Editing a minibinder against a DUF6841 domain-containing protein

The target is a DUF6841 domain-containing protein from Alphaproteobacteria: MDAHMNKRDPLAALAVLLATVTSACTTMSYEAGDSAFMSCPAYQPAYQVTDAFMTTFNSKDAEAWGKTFHFPSVRIASGEVRIINGPQDLEASFPALAAQGWDRSAWASRKVVQCDATKAHMLTTFVRYRADGSEMSRFNSLYIVEKKNDRWALTARSSFAP

The starting binder is: SDEERDLLRQMREVLQRYQERQRRGSGSRSDLDADIEDFKEMTRLIEEYKRAAAQNGHEPSEEFEEMMQLLQKLARPYI

In silico complex, binder last:
Amino acid sequence: MDAHMNKRDPLAALAVLLATVTSACTTMSYEAGDSAFMSCPAYQPAYQVTDAFMTTFNSKDAEAWGKTFHFPSVRIASGEVRIINGPQDLEASFPALAAQGWDRSAWASRKVVQCDATKAHMLTTFVRYRADGSEMSRFNSLYIVEKKNDRWALTARSSFAP
Amino acid sequence: SDEERDLLRQMREVLQRYQERQRRGSGSRSDLDADIEDFKEMTRLIEEYKRAAAQNGHEPSEEFEEMMQLLQKLARPYI
């Protein structure tokens, strides 16, 4: 599971986002190599949903974080298939990660690799940080963002994070 | 500090009641609701302890580290 990110300092968060967007003059895409998908209907929602996922995850609020999911949602990791049926199934993540020293997470990269009118497959790398800003770990994952009932949200993740 | 020590006491109490509830093993709705509340409380307490220790220039205490190792074991089925 992608782990933790500190609360947002608005100025620090904005500075990080500006530093990761290098082609602002002519496009709004990240330098992730996925600009061919910019006109795909799920492209912008995939970035918006995973932005909200990271923000709410870092708020350590299972209700808010749960609003970025479709339920049921699937997480494939550690040889297990876990079915997440609601925010109540997300609650234990926060103290369990905090016990490892986790404070917050951030996206190191995001790249849409398959996309259509209702679904995007996004390759991600996320980083887990301690409270002092040092890196704990980083992992690759696949995030699946999908439109259901006129709402974009996360339906599934396959993660190399245990 | 008095705040750090009080937060450690609260964490210990939450973990003890969670462990006792797991040993009884009922799986009732009220037990599930209590589990969720304990997880929420632990999240809050851990963050407050880290803040208080950082404000005082303290490393986490040995007791805190022991509780975190225990919590990792208890929460493993959820992550």

Nothing here is measured in a lab: every structure and outcome is a computed prediction.

Q: What is the likely effect of the binder edits F39Y, K40Y and I79E, compared with the reference (the best design so far, initially the starting binder)?

A: Likely a large loss in binding. In the reference, F39 rests against target E91, A92 and P95, K40 against E91, and I79 against A96. The edits make two hydrophobic side chains more polar and remove a positive charge beside an acid. No reliable bound arrangement emerges, so the blame cannot be divided.

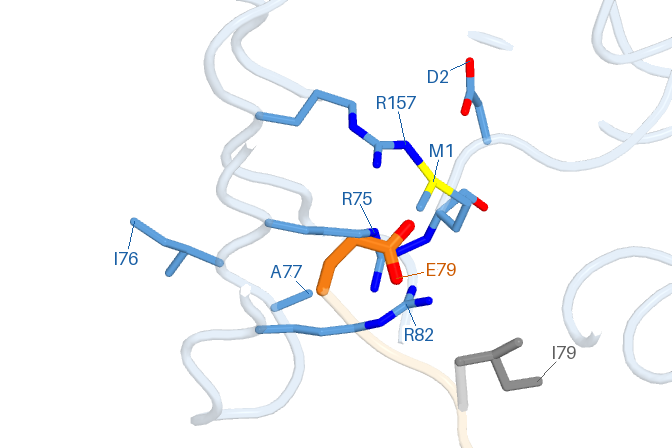
I79E overlaid on the reference pose near target I76, A77 and R82, with the old side chain gray, the new one orange and target residues blue. Here and below, any dashes link polar atoms that lie close in one sampled model; only those that persist from model to model count as bonds in the text.

Q: Would a design with F39I, K40E and Y78L bind better or worse than the reference?

A: Much worse, by prediction, and its placement is uncertain. Binder Y78, in helix 3, originally touches target A92 and makes a backbone hydrogen bond to R82. Losing aromatic rings may hurt, as may putting an acid beside target E91.

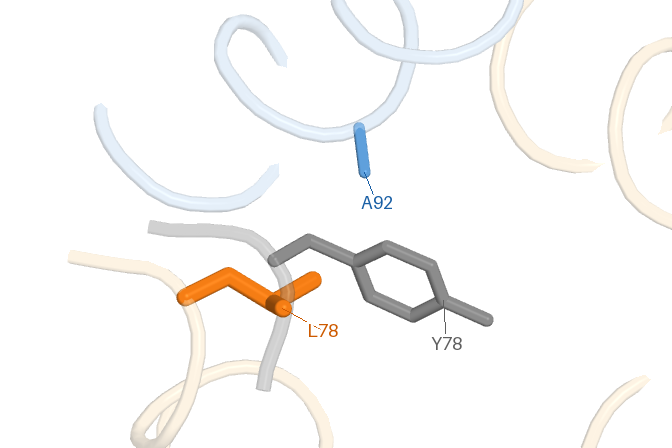
Y78L overlaid on the reference pose, with target A92.

Q: Is complex formation favoured or disfavoured by K40H with I79Q?

A: Strongly disfavoured in the model, which finds no convincing fit. Histidine is shorter than lysine and mostly neutral, so it may suit target E91 less well, while glutamine puts a polar group where isoleucine covers target A96.

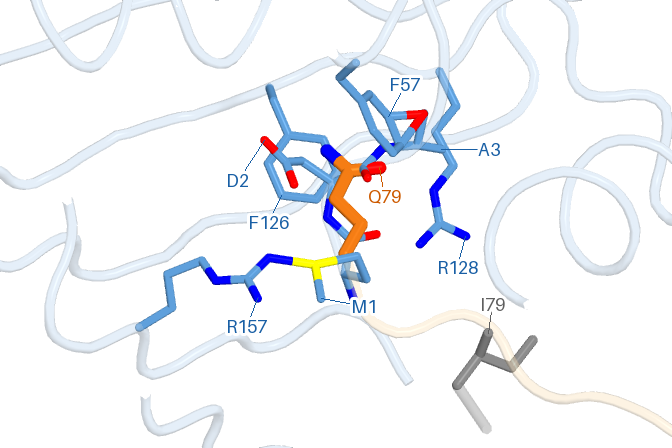
I79Q overlaid on the reference pose, with target residues including M1, D2 and F57.

Q: Which direction does binding move with F39L, E47W and L71W?

A: Sharply downward, as predicted. In the reference, binder E47 forms a salt bridge with target K60, and L71 lies against P95. Tryptophan cannot make that bridge and may crowd either site, but without a dependable pose these remain guesses.

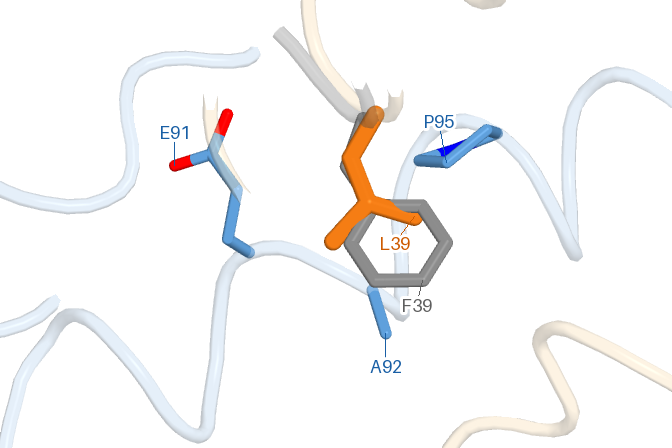
F39L with target E91, A92 and P95.

Q: Is the effect of F39R on affinity positive, negative or null?

A: Strongly negative, the model suggests, with no settled binding position. Although target E91 is nearby, the binder's phenylalanine also covers nonpolar A92 and P95, probably a poor place to bury a charge.

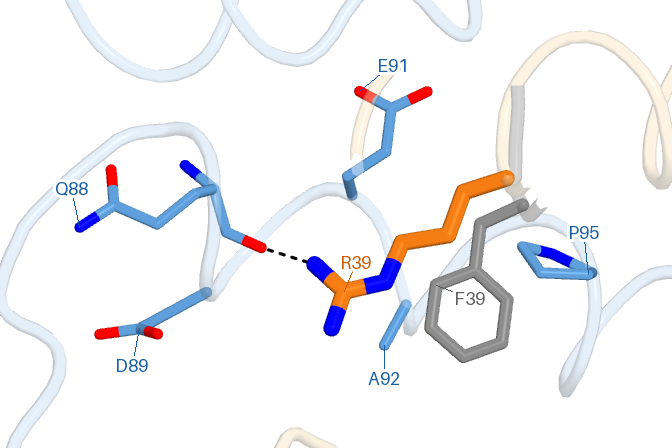
F39R with target Q88, D89, E91, A92 and P95.

Q: What is the likely effect of K40R?

A: Likely a large gain in binding, and this design becomes the reference. The lysine in binder helix 2 only leans against target E91, whereas arginine keeps that contact and adds a salt bridge. Its longer reach and broad charged tip probably meet the carboxylate better. Farther along the helix, binder K50 gains a salt bridge with target D103.

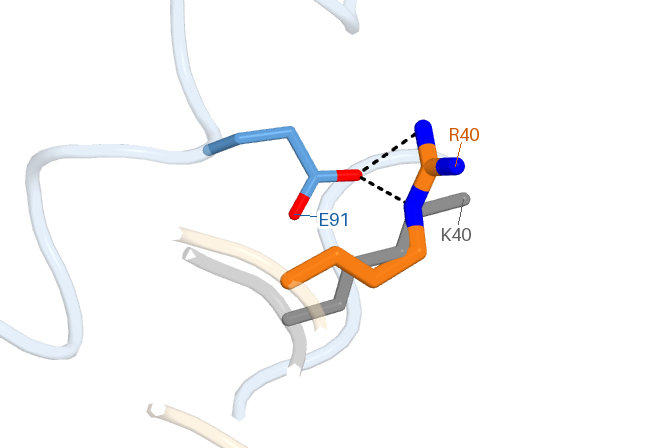
K40R with target E91.

Q: Would a design with T43R and M68Y bind better or worse?

A: The prediction is much worse than the reference, with no trustworthy pose. Binder T43 sits against target F94, and M68 against A99. Both replacements are bulkier and may not fit these nonpolar contacts.

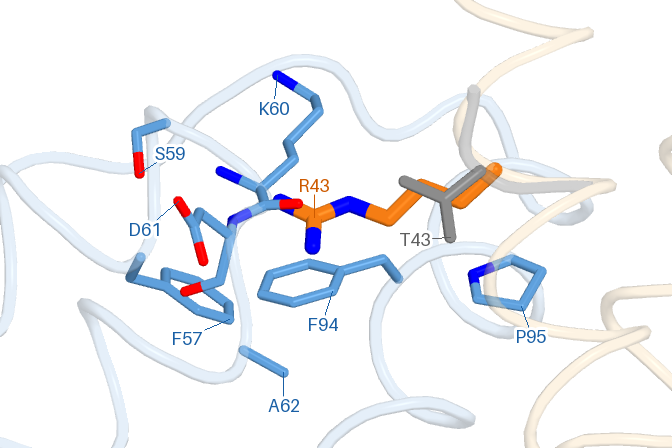
T43R overlaid on the reference pose, with target residues including K60, F94 and P95.

Q: Is complex formation favoured or disfavoured by R40I?

A: Heavily disfavoured, according to the prediction, and the binder is no longer placed reliably. Short, nonpolar isoleucine cannot reproduce arginine's salt bridge with target E91, which suggests that this pairing anchors the interface.

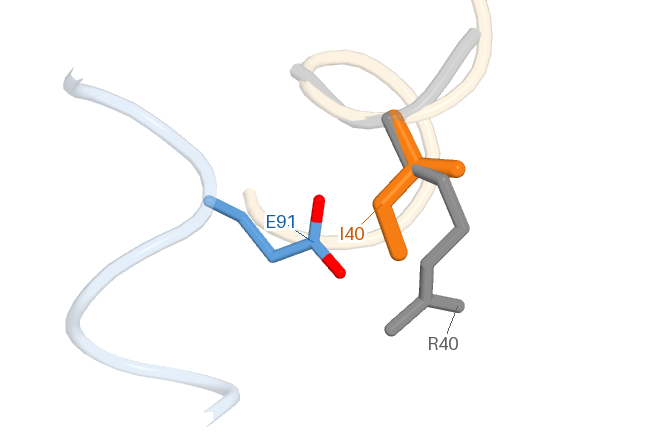
R40I overlaid on the reference pose, with target E91.

Q: Which direction does binding move with F39I alone?

A: Steeply downward in the model, leaving no credible pose. Isoleucine is still hydrophobic, so that property is evidently not enough. Its shape, branched next to the backbone, may cover target E91, A92 and P95 less well than a flat ring.

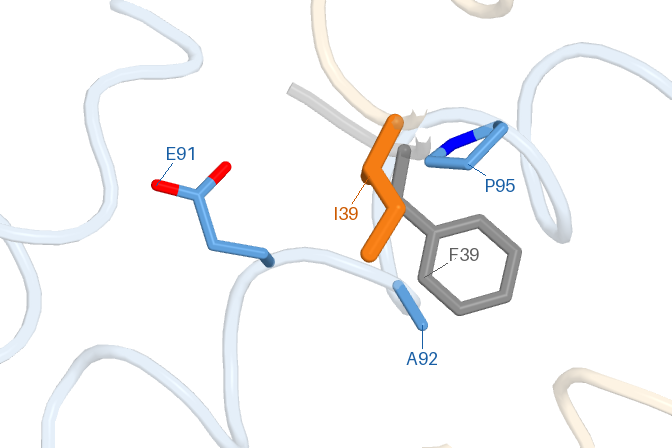
F39I with target E91, A92 and P95.

Q: Is the effect of M42I, T43L and I46M on affinity positive, negative or null?

A: The predicted effect is strongly negative. In the reference, binder M42 just grazes target P95, T43 meets F94, and I46 rests on P95 and A98. The replacements are all nonpolar, so altered shape may be the problem, though the pose is too uncertain to show where.

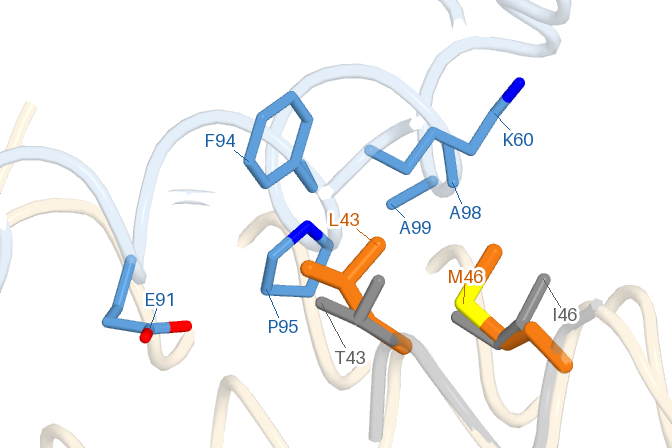
T43L and I46M overlaid on the reference pose, with target residues including F94, P95 and A98.

Q: What is the likely effect of F39L with K50M?

A: Likely no real change in binding, so the reference stays. Leucine keeps target E91 and A92 but loses P95. Methionine gives up the salt bridge to D103 and only brushes A98, A99 and G101. The binder shifts: its I46 and F64 reach target A99, its R76 makes a backbone hydrogen bond to R82, and its E47 leaves both K60 and the like-charged D103. These trades may cancel out.

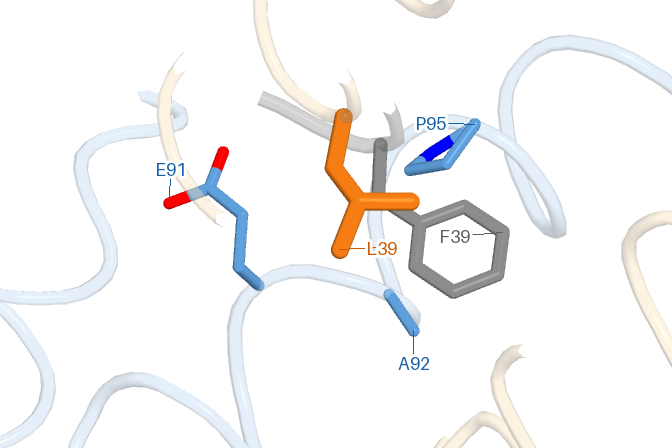
F39L with target E91, A92 and P95.

Q: Would a design with A53L and E65Q bind better or worse?

A: Better, by prediction, and it becomes the reference. Neither position, in binder helices 2 and 3 respectively, touches the target consistently before or after. Binder K50 gains a hydrogen bond to the backbone of target W102, so the benefit may be indirect, and neither edit can be credited alone.

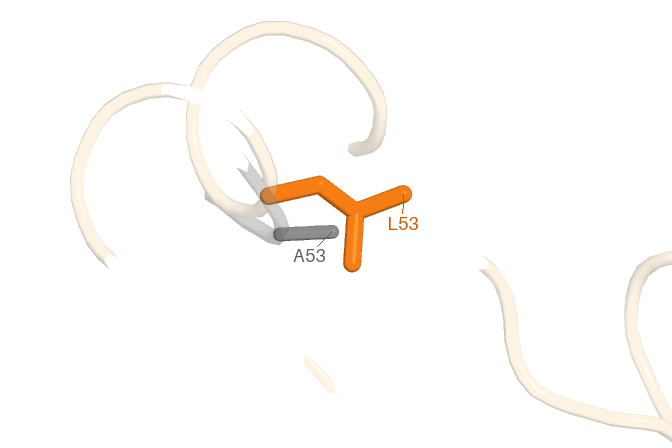
A53L, with no target residue close enough to draw.

Q: Is complex formation favoured or disfavoured by Y18M, D33N and E37P?

A: Favoured in the model, so all three edits carry forward into a new reference. Position 18 in helix 1 and positions 33 and 37 in helix 2 make no lasting target contact in either form. Elsewhere, binder R29 gains a salt bridge to target D89, Q72 settles against A99, and Y78 regains its backbone hydrogen bond to R82. Removing acids may ease the approach to an acidic patch, but that is an inference.

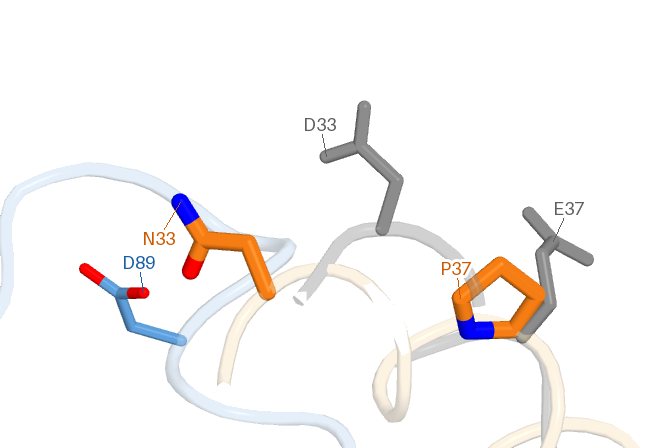
D33N and E37P with target D89.

Q: Which direction does binding move with R40N?

A: Downward, the model predicts. Short, neutral asparagine loses target E91, salt bridge included, and only skims P95. The binder slides: its I36 moves from target Q88 to A92 and P95, its F39 trades A92 for A96, and its T43 leaves F94. Arginine thus seems to help hold the helix in register.

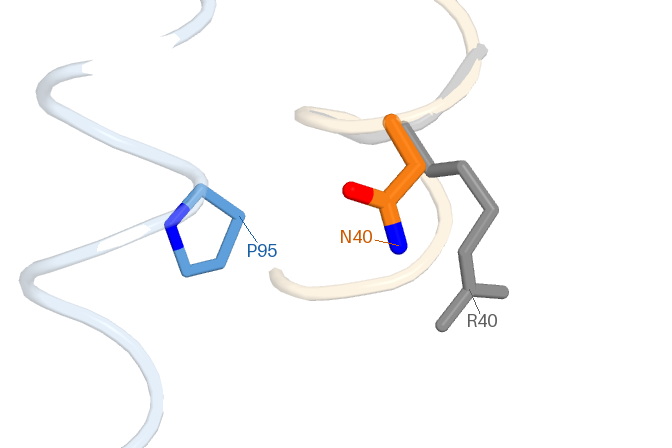
R40N with target P95, the old binder overlaid on the new pose.

Q: Is the effect of M18Y, Q22N and R40K on affinity positive, negative or null?

A: Strongly negative, as computed. Binder positions 18 and 22 have no stable target contact either way. Lysine still touches target E91 but forms no salt bridge. That mirrors K40R and makes position 40 the likeliest cause, though the other edits may contribute.

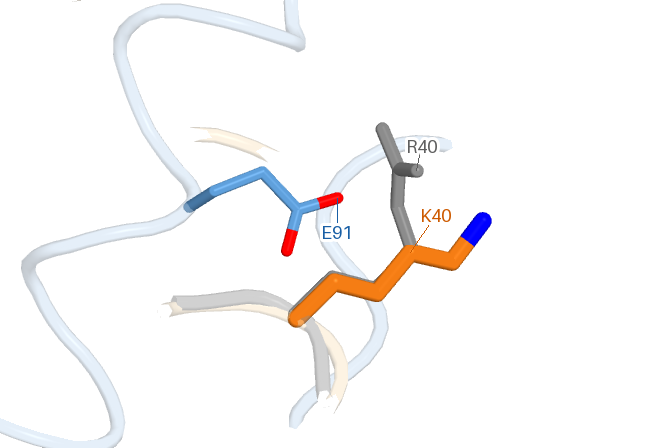
R40K with target E91.

Q: What is the likely effect of I36K, F39I and L71V?

A: Likely a large loss in binding. Binder I36 touches target Q88 and E91, while lysine keeps only Q88. I39 retains the phenylalanine's partners, and V71 still meets target P95 and A99, so their contacts explain little. Elsewhere, binder R29 loses its bridge to target D89, Q72 loses Q100, and A75 loses A96, suggesting a looser fit overall.

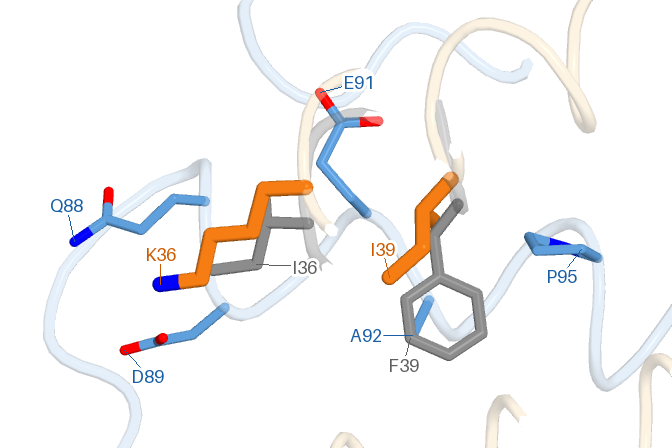
F39I and I36K with target Q88, D89, E91, A92 and P95.

Q: Would a design with F39Q and L71G bind better or worse?

A: Much worse than the reference, by prediction, with no believable docking. Glutamine replaces the ring over target A92 and P95 with a polar group. Glycine removes the side chain covering P95 and A99 and may also weaken binder helix 3.

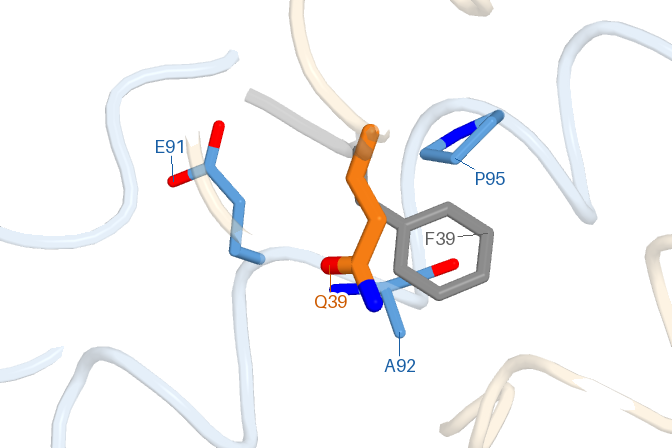
F39Q with target E91, A92 and P95.

The best design overall carries Y18M, D33N, E37P, K40R, A53L and E65Q. It is predicted to bind far better than the start, with a confidently modelled interface.

Its sequence is: SDEERDLLRQMREVLQRMQERQRRGSGSRSDLNADIPDFREMTRLIEEYKRALAQNGHEPSEEFQEMMQLLQKLARPYI

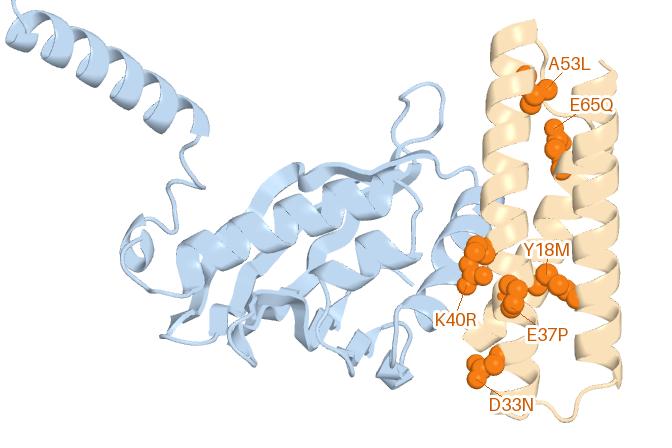
The final complex, with the target pale blue, the binder pale orange and side chains that differ from the start as orange spheres.

The predictions favour a binder whose helices 2 and 3 cover the target's helical stretch from Q88 to Q100. The clearest preference is for arginine at binder position 40, paired with target E91. Beside it, phenylalanine is favoured at 39, over target A92 and P95. Leucine is tolerated there in a design that also carries K50M, but isoleucine and arginine each bring a large predicted loss.

Around this pair, the favoured design keeps compact or nonpolar side chains: binder I36 on target Q88 and E91, T43 on F94, I46 and L71 around P95, M68 on A99, and A75, Y78 and I79 over A92 and A96. Support for these comes from contacts and combined edits, so it is less certain. At the edges, binder R29 and K50 pair with target D89 and D103, although the latter bridge appears replaceable.

The predictions argue against replacing R40, putting charged or polar groups at 39, and reshaping several nonpolar contacts at once. They also favour exploring positions outside the interface, where grouped edits bring modelled gains without touching the target directly.